Designing a minibinder against ribonuclease VapC

A helix-borne glutamate is the landmark of this site on VapC, a bacterial ribonuclease. The site also holds aspartates, polar side chains, leucines and tyrosines. The binder is a 69-residue helical protein. All structures and binding outcomes here are computed, and none has been checked by experiment.

Target sequence: MNDPPLACVVDANVALKLFFEQSGSDQTDALFAHLEANTRSRFYVPDFFYAECASALANYARLTDYTPKQARQDMAELLALALHVRSTADLAAEALDIALASGISGYDAFYVALSHRVNAPFVTADEKLVRALSGKPYRVQSLSAFDIPPLS

Starting binder sequence: DEAELARLREEMRRGMVILIERALRTGEISPEQQDAFFSLLAARSAEEFRARYAELSPEDREALRELLQ

Backbone model:
């Protein structure tokens, strides 16, 4: 028996919870377990996702007792995930339209545009963003409210 | 209070860098605010954190609280 596939667009602030134990880490672990459990599951990110993650890891190492060695290990783990990467150049026009229509940042609009393009929910830890898009025709869900089916 | 500040410090150490970086990029905070918030994150002790937090303006404290929501 195989678990049904799961599809989502994943925010960098969700993925980083894999490496930093914080509110929502259990949900993040459960979410990414689907990626390993079923190769038909599709987790999507825009290409600048990696720039955001690298910048955050570098700043953690500069500002806290998190080490450069740990940062390199965590980046290697992130790169090993079977994520479906999409070009921001291909998303840019739709992202601009979304930002203009909704008032959210152009950067957040790329994740929303990707969600529309691949017809899957955008999962984010940013509750303010979820509230800003409430009642609008976008599939944006907070990590805390996202229904993650249990694995068999 | 002391317990609330300790929880804030731990939350910042665990997850605030990407929120601060995004807030600067979107214009929600100024470069000066980013520096102040990174200074809080870099505090080496609870005492240093408390002192730096106490020096924030009311406006900067509100901006920080909004990022955590």
């Amino acid at each position: 028996m195989n678990d049904p596939p799961l599809a989502c667009v994943v925010d960098a602030n969700v993925a980083l919870k894999l490496f930093f134990e914080q509110s929502g880490s259990d949900q993040t672990d459960a979410l990414f377990a689907h990626l390993e459990a079923n190769t038909r599951s599709r987790f999507y990110v825009p290409d600048f996702f990696y720039a955001e993650c690298a910048s955050a890891l570098a700043n953690y190492a500069r500002l806290t007792d998190y080490t450069p060695k740990q940062a390199r290990q965590d980046m290697a783990e992130l790169l090993a995930l079977a994520l479906h990467v999409r070009s921001t150049a291909d998303l840019a026009a739709e992202a601009l339209d979304i930002a203009l229509a909704s008032g959210i940042s152009g950067y957040d609009a790329f994740y929303v545009a990707l969600s529309h393009r691949v017809n899957a929910p955008f999962v984010t830890a940013d509750e303010k963003l979820v509230r800003a898009l409430s009642g609008k025709p976008y599939r944006v869900q907070s990590l805390s409210a996202f229904d993650i089916p249990p694995l068999s | 209070d002391e317990a609330e500040l300790a929880r804030l410090r731990e939350e910042m150490r665990r997850g605030m860098v990407i929120l601060i970086e995004r807030a600067l990029r979107t214009g929600e905070i100024s470069p000066e605010q980013q520096d102040a918030f990174f200074s809080l994150l870099a505090a080496r002790s609870a005492e240093e954190f408390r002192a730096r937090y106490a020096e924030l303006s009311p406006e900067d404290r509100e901006a920080l609280r909004e990022l955590l929501q």

Each variant is compared with the reference, the best design so far. The starting binder, which cannot be placed on the target with confidence, is the first reference.

Variant 1. A42F puts a large aromatic ring in the binder's third helix, where Ala42 has no dependable contacts yet. Predicted binding is weaker. The placement remains uncertain, so contacts cannot explain the drop.

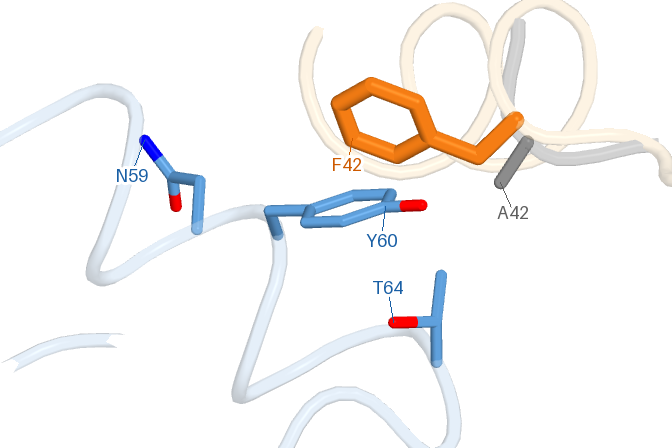
A42F near target Asn59, Tyr60 and Thr64, with the old binder laid onto the new pose; in close-ups the old side chain is gray, the new one orange and target residues blue. In every panel, a dashed line is a polar contact in that particular model; a bond that most other predictions lack is treated as absent in the text.

Variant 2. E21S shortens and neutralizes binder Glu21, a second-helix residue with no established partners so far. This variant is expected to be a weaker binder. It also lacks a reliable pose, leaving the cause open.

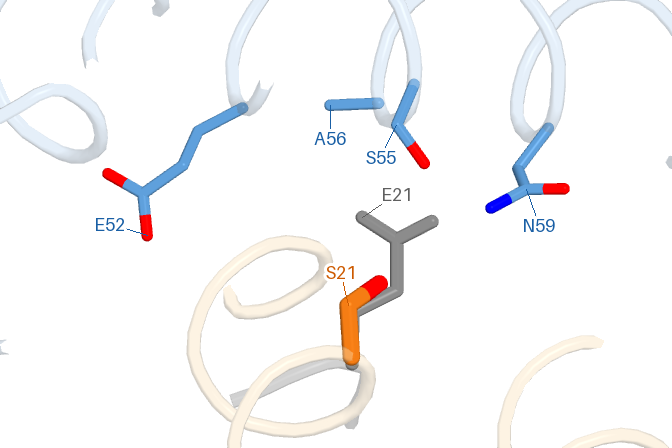
E21S with target Glu52, Ser55, Ala56 and Asn59.

Variant 3. T26D adds a negative charge in the second helix, replacing a threonine whose contacts are likewise undefined. Predicted binding is much stronger, and this becomes the reference. The binder now takes a definite position, with Asp26 against target Ser105. A carboxylate can accept a hydrogen bond from serine, which may help fix the helix in place. It also lies near the like-charged target Asp108, so local contacts explain the size of the gain only in part.

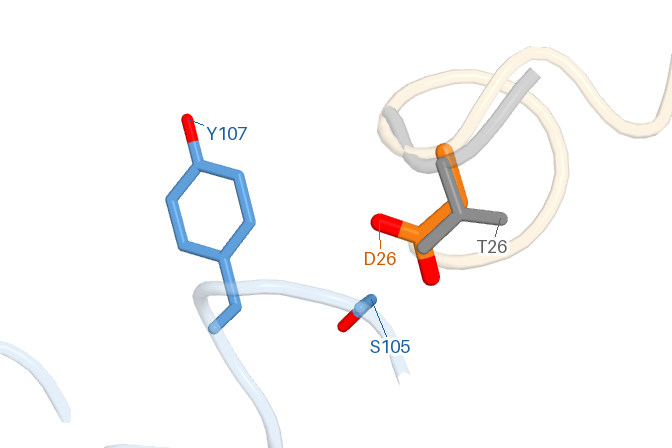
T26D beside target Ser105 and Tyr107.

Variant 4. I18K introduces a flexible, positively charged side chain in the second helix, where Ile18 rests on target Ala12, Asn13 and Leu16. The result is expected to be a far weaker binder. The pose becomes unreliable, probably because a charged group is costly to bury against this largely nonpolar patch.

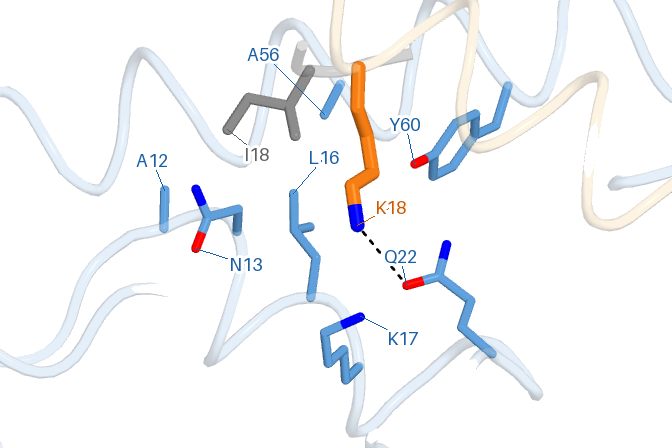
I18K among target Ala12, Asn13, Leu16, Lys17, Gln22, Ala56 and Tyr60.

Variant 5. I18L keeps the size and hydrophobicity of the side chain lying on target Ala12, Asn13 and Leu16, but moves its branch outward. Predicted binding is stronger, and the edit joins T26D in the reference. Leu18 touches the same residues. Its shape may fit them better, and leucine generally suits a helix better than isoleucine does.

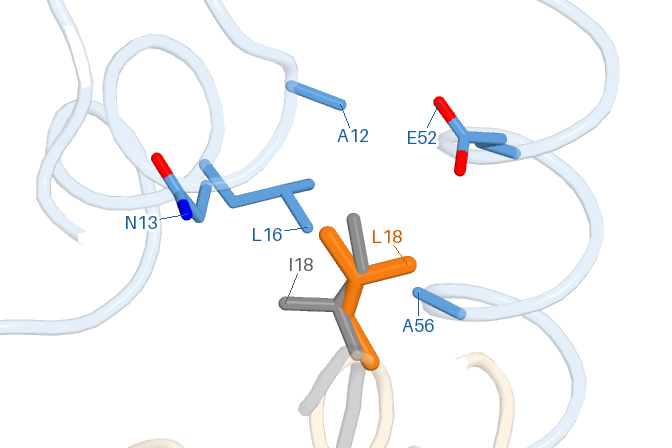
I18L with target Ala12, Asn13, Leu16, Glu52 and Ala56.

Variant 6. L41S places a small polar residue in the third helix, where Leu41 leans on target Leu63. Binding is predicted to be much weaker, and the binder no longer settles into a trustworthy pose. Serine probably cannot supply the nonpolar surface that Leu63 needs from a partner.

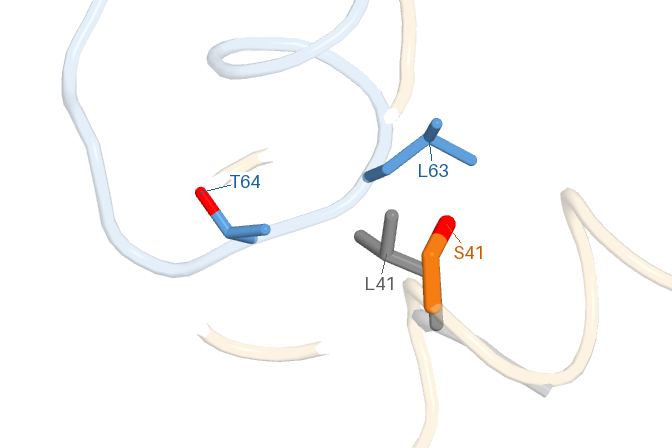
L41S near target Leu63 and Thr64, with the variant laid onto the earlier design's pose.

Variant 7. L18V trims a carbon from the binder's contact with target Ala12, Asn13 and Leu16. The variant is expected to be a much weaker binder, and its placement is uncertain. Hydrophobicity alone seems insufficient here: valine probably falls short of a surface that leucine and isoleucine both reach.

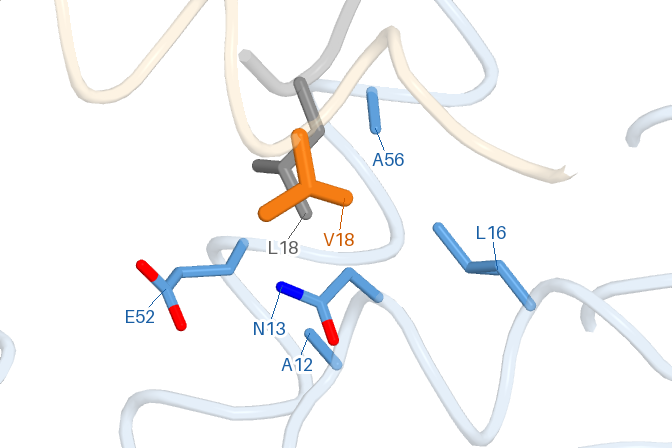
L18V with target Ala12, Asn13, Leu16, Glu52 and Ala56.

Variant 8. L41I changes the branching of the binder side chain that meets target Leu63. Predicted binding comes out stronger, so the reference now carries T26D/I18L/L41I. Ile41 keeps the same partner, perhaps with a snugger fit, though the contacts do not show why. The same swap is favored in the opposite direction at position 18, which suggests that local shape decides between these isomers.

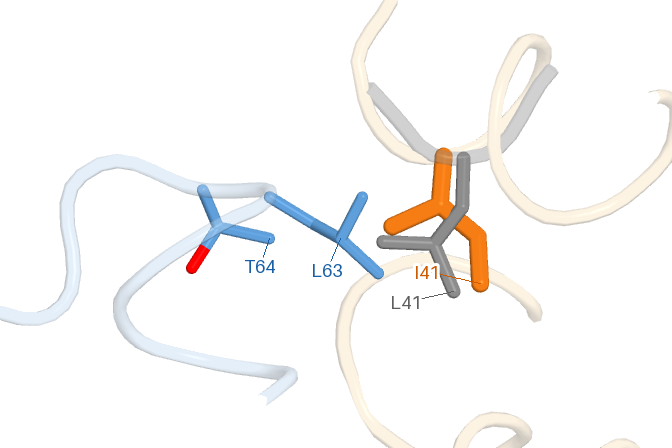
L41I beside target Leu63 and Thr64.

Variant 9. R25Y exchanges a positive charge for an aromatic ring in the second helix. Binder Arg25 forms salt bridges with target Glu52 and Asp108 and lies against Tyr107. Predicted binding is far weaker. Tyr25 still meets Tyr107, but the salt bridges are gone, suggesting that charge pairing is the arginine's main contribution.

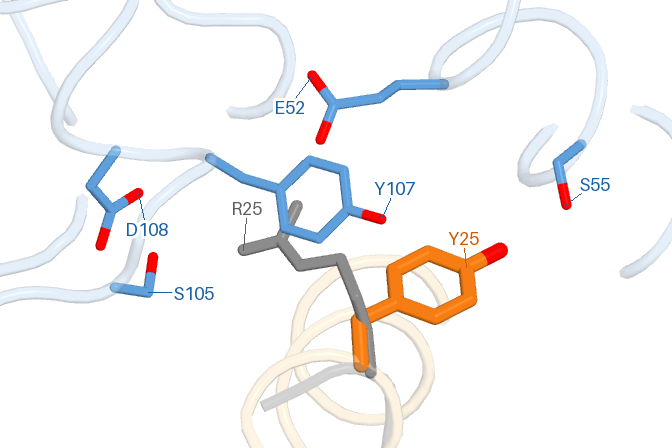
R25Y with target Glu52, Ser55, Ser105, Tyr107 and Asp108.

Variant 10. G15T adds a branched side chain in the short loop between the binder's first and second helices, where Gly15 only grazes target Gln22 and Tyr60. This is expected to be a much weaker binder. Thr15 presses on Gln22, while further along the chain Asp26 loses the hydrogen bond it makes to target Ser105 in the reference. The loop may need glycine's small size or backbone freedom to position the second helix.

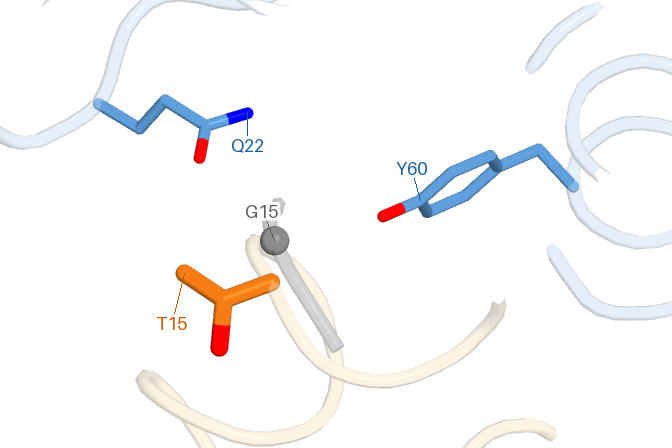
G15T near target Gln22 and Tyr60.

Variant 11. A42V enlarges binder Ala42, which in the reference sits against target Leu63. Predicted binding is again much weaker. Val42 retains that contact, but binder Phe38, a helical turn away, loses touch with target Asn59. Extra bulk may push the third helix out of position, a reading consistent with A42F, although that variant has no reliable pose.

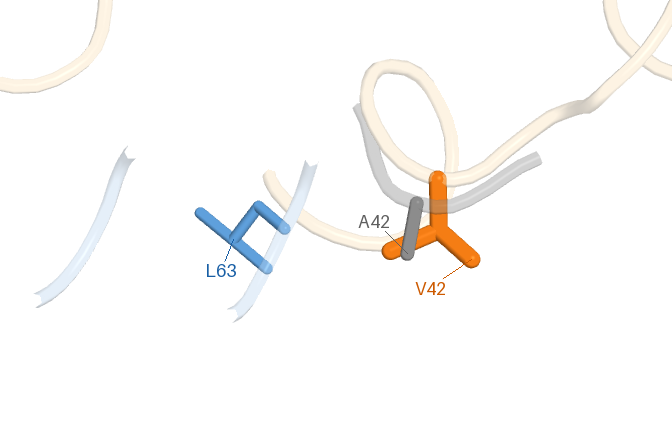
A42V beside target Leu63.

Variant 12. Q69K puts a positive charge on the binder's C-terminal residue, where Gln69 just brushes target Glu127 and Arg131. Predicted binding is essentially unchanged, and the reference keeps glutamine. Lys69 makes equally faint contact with target Lys128 and Arg131, so the chain end probably contributes little.

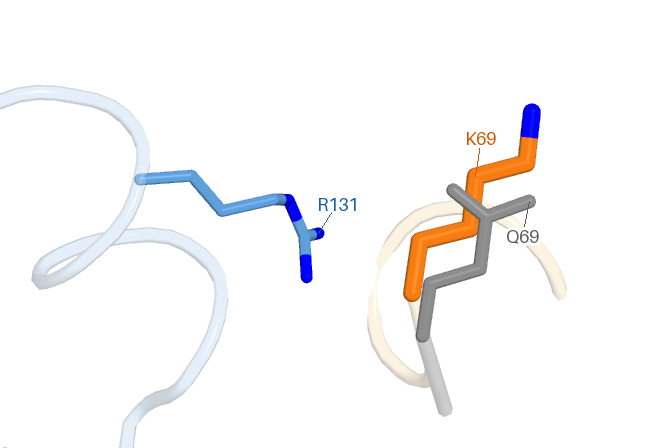
Q69K near target Arg131.

Variant 13. L18R brings a long, positively charged side chain to the spot where Leu18 covers target Ala12, Asn13 and Leu16. The variant is expected to be a weaker binder. Arg18 hydrogen-bonds to target Asn13, forms a salt bridge with Glu52 and rests on Tyr60. Binder Glu10 also gains packing and a hydrogen bond to the backbone of target Asp65, though their like charges come close. However, the backbone of binder Arg14 loses its hydrogen bonds to target Gln22 and Tyr60, and binder Val17 leaves target Ala56. The new polar contacts apparently do not repay the lost packing and backbone bonds.

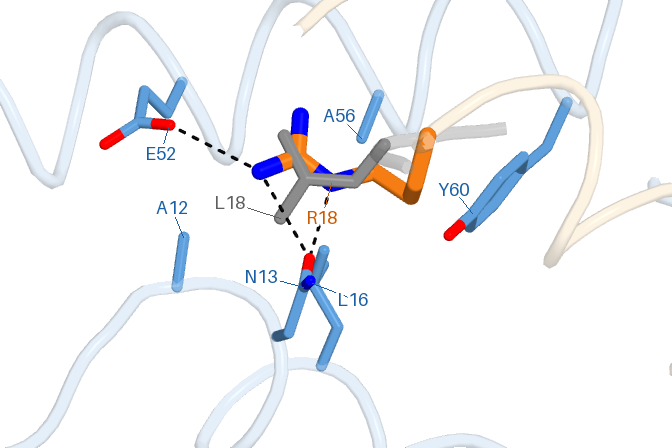
L18R with target Ala12, Asn13, Leu16, Glu52, Ala56 and Tyr60.

Variant 14. E21I makes binder position 21 hydrophobic. In the reference, Glu21 hydrogen-bonds to target Ser55 and Asn59 and also lies against Ser55. Predicted binding is about the same, and the edit is not carried forward. Ile21 packs against both residues, while binder Val17 and Phe38 lose contact with Asn59. The new packing may offset what is lost. Together with E21S, this tentatively suggests that side-chain bulk matters more here than charge.

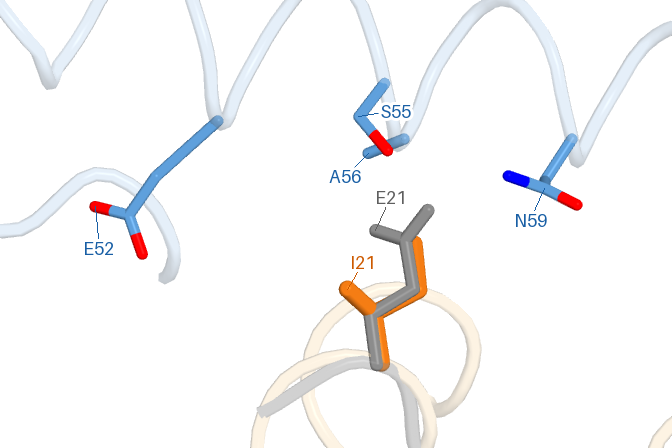
E21I with target Glu52, Ser55, Ala56 and Asn59.

Variant 15. R22Y substitutes a neutral aromatic residue for binder Arg22, which forms salt bridges from the second helix to target Asp11 and Glu52. Binding is predicted to be far weaker, and no dependable pose remains. Tyrosine cannot balance those carboxylates, so the likely cause is the loss of an electrostatic anchor.

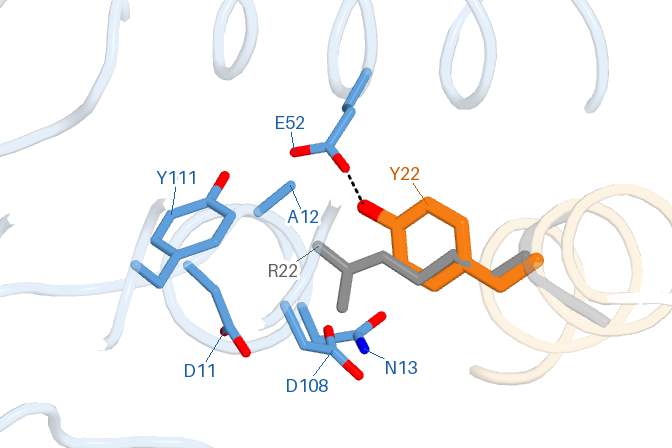
R22Y among target Asp11, Ala12, Asn13, Glu52, Asp108 and Tyr111.

Variant 16. L18E sets a negative charge where binder Leu18 contacts target Ala12, Asn13 and Leu16. A much weaker binder is expected. Glu18 still touches Asn13 and Leu16 and hydrogen-bonds to target Tyr60, but no longer meets Ala12. Elsewhere, binder Arg22 gains a salt bridge to target Asp108, and Asp26 packs against Ser105. These additions seem too little to pay for a carboxylate on a nonpolar patch near target Glu52.

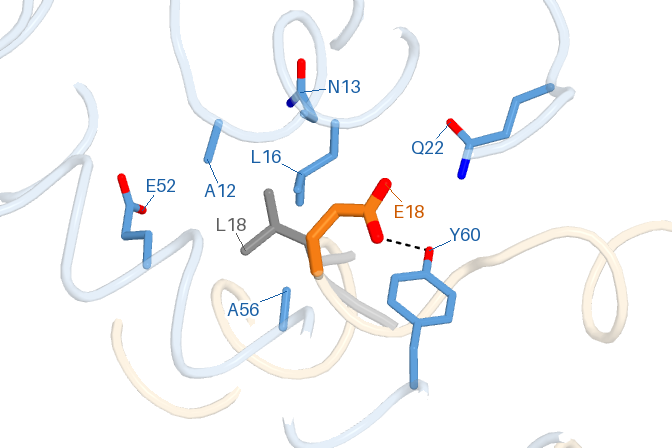
L18E with target Ala12, Asn13, Leu16, Gln22, Glu52, Ala56 and Tyr60.

The best design overall is variant 8, T26D/I18L/L41I. It has a confidently modelled interface and is expected to be a far stronger binder than the start.

Final binder sequence: DEAELARLREEMRRGMVLLIERALRDGEISPEQQDAFFSLIAARSAEEFRARYAELSPEDREALRELLQ

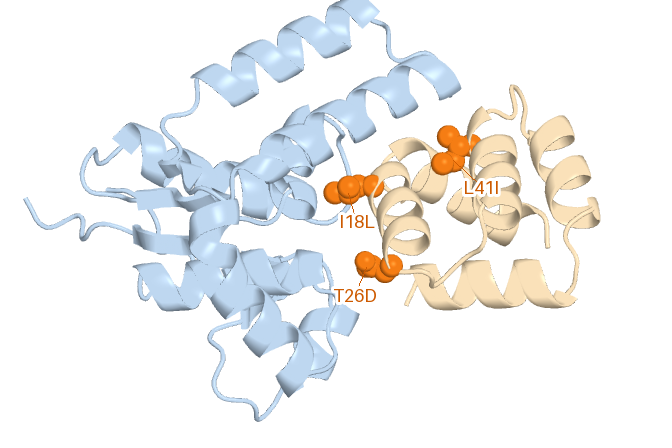
The final complex, with the target pale blue, the binder pale orange and the side chains that differ from the start as orange spheres.

Against this target, the predictions favor a helix that combines positive charge with closely fitted hydrophobic packing. Binder Arg22 and Arg25 pair with the acidic cluster of target Asp11, Glu52 and Asp108, and tyrosine replaces neither. Binder Asp26, hydrogen-bonded to target Ser105, gives the largest predicted gain despite the nearby Asp108. Position 18 does best with leucine against target Ala12, Asn13 and Leu16, while valine and every charged residue tried fare worse. Around target Leu63, the preference is for isoleucine at binder position 41 and a small alanine at 42.

The modelled interface also includes binder Arg13 paired with target Asp65, binder Arg14 bonded to target Glu21, Gln22 and Tyr60, and binder Val17 and Phe38 packed around target Asn59, though no edit tests these directly. Binder position 21 accepts glutamate or isoleucine, and position 69 glutamine or lysine. The predictions argue against adding bulk at binder Gly15 or Ala42, shrinking the side chains at 18, 21 or 41, and giving up either arginine at the acidic cluster.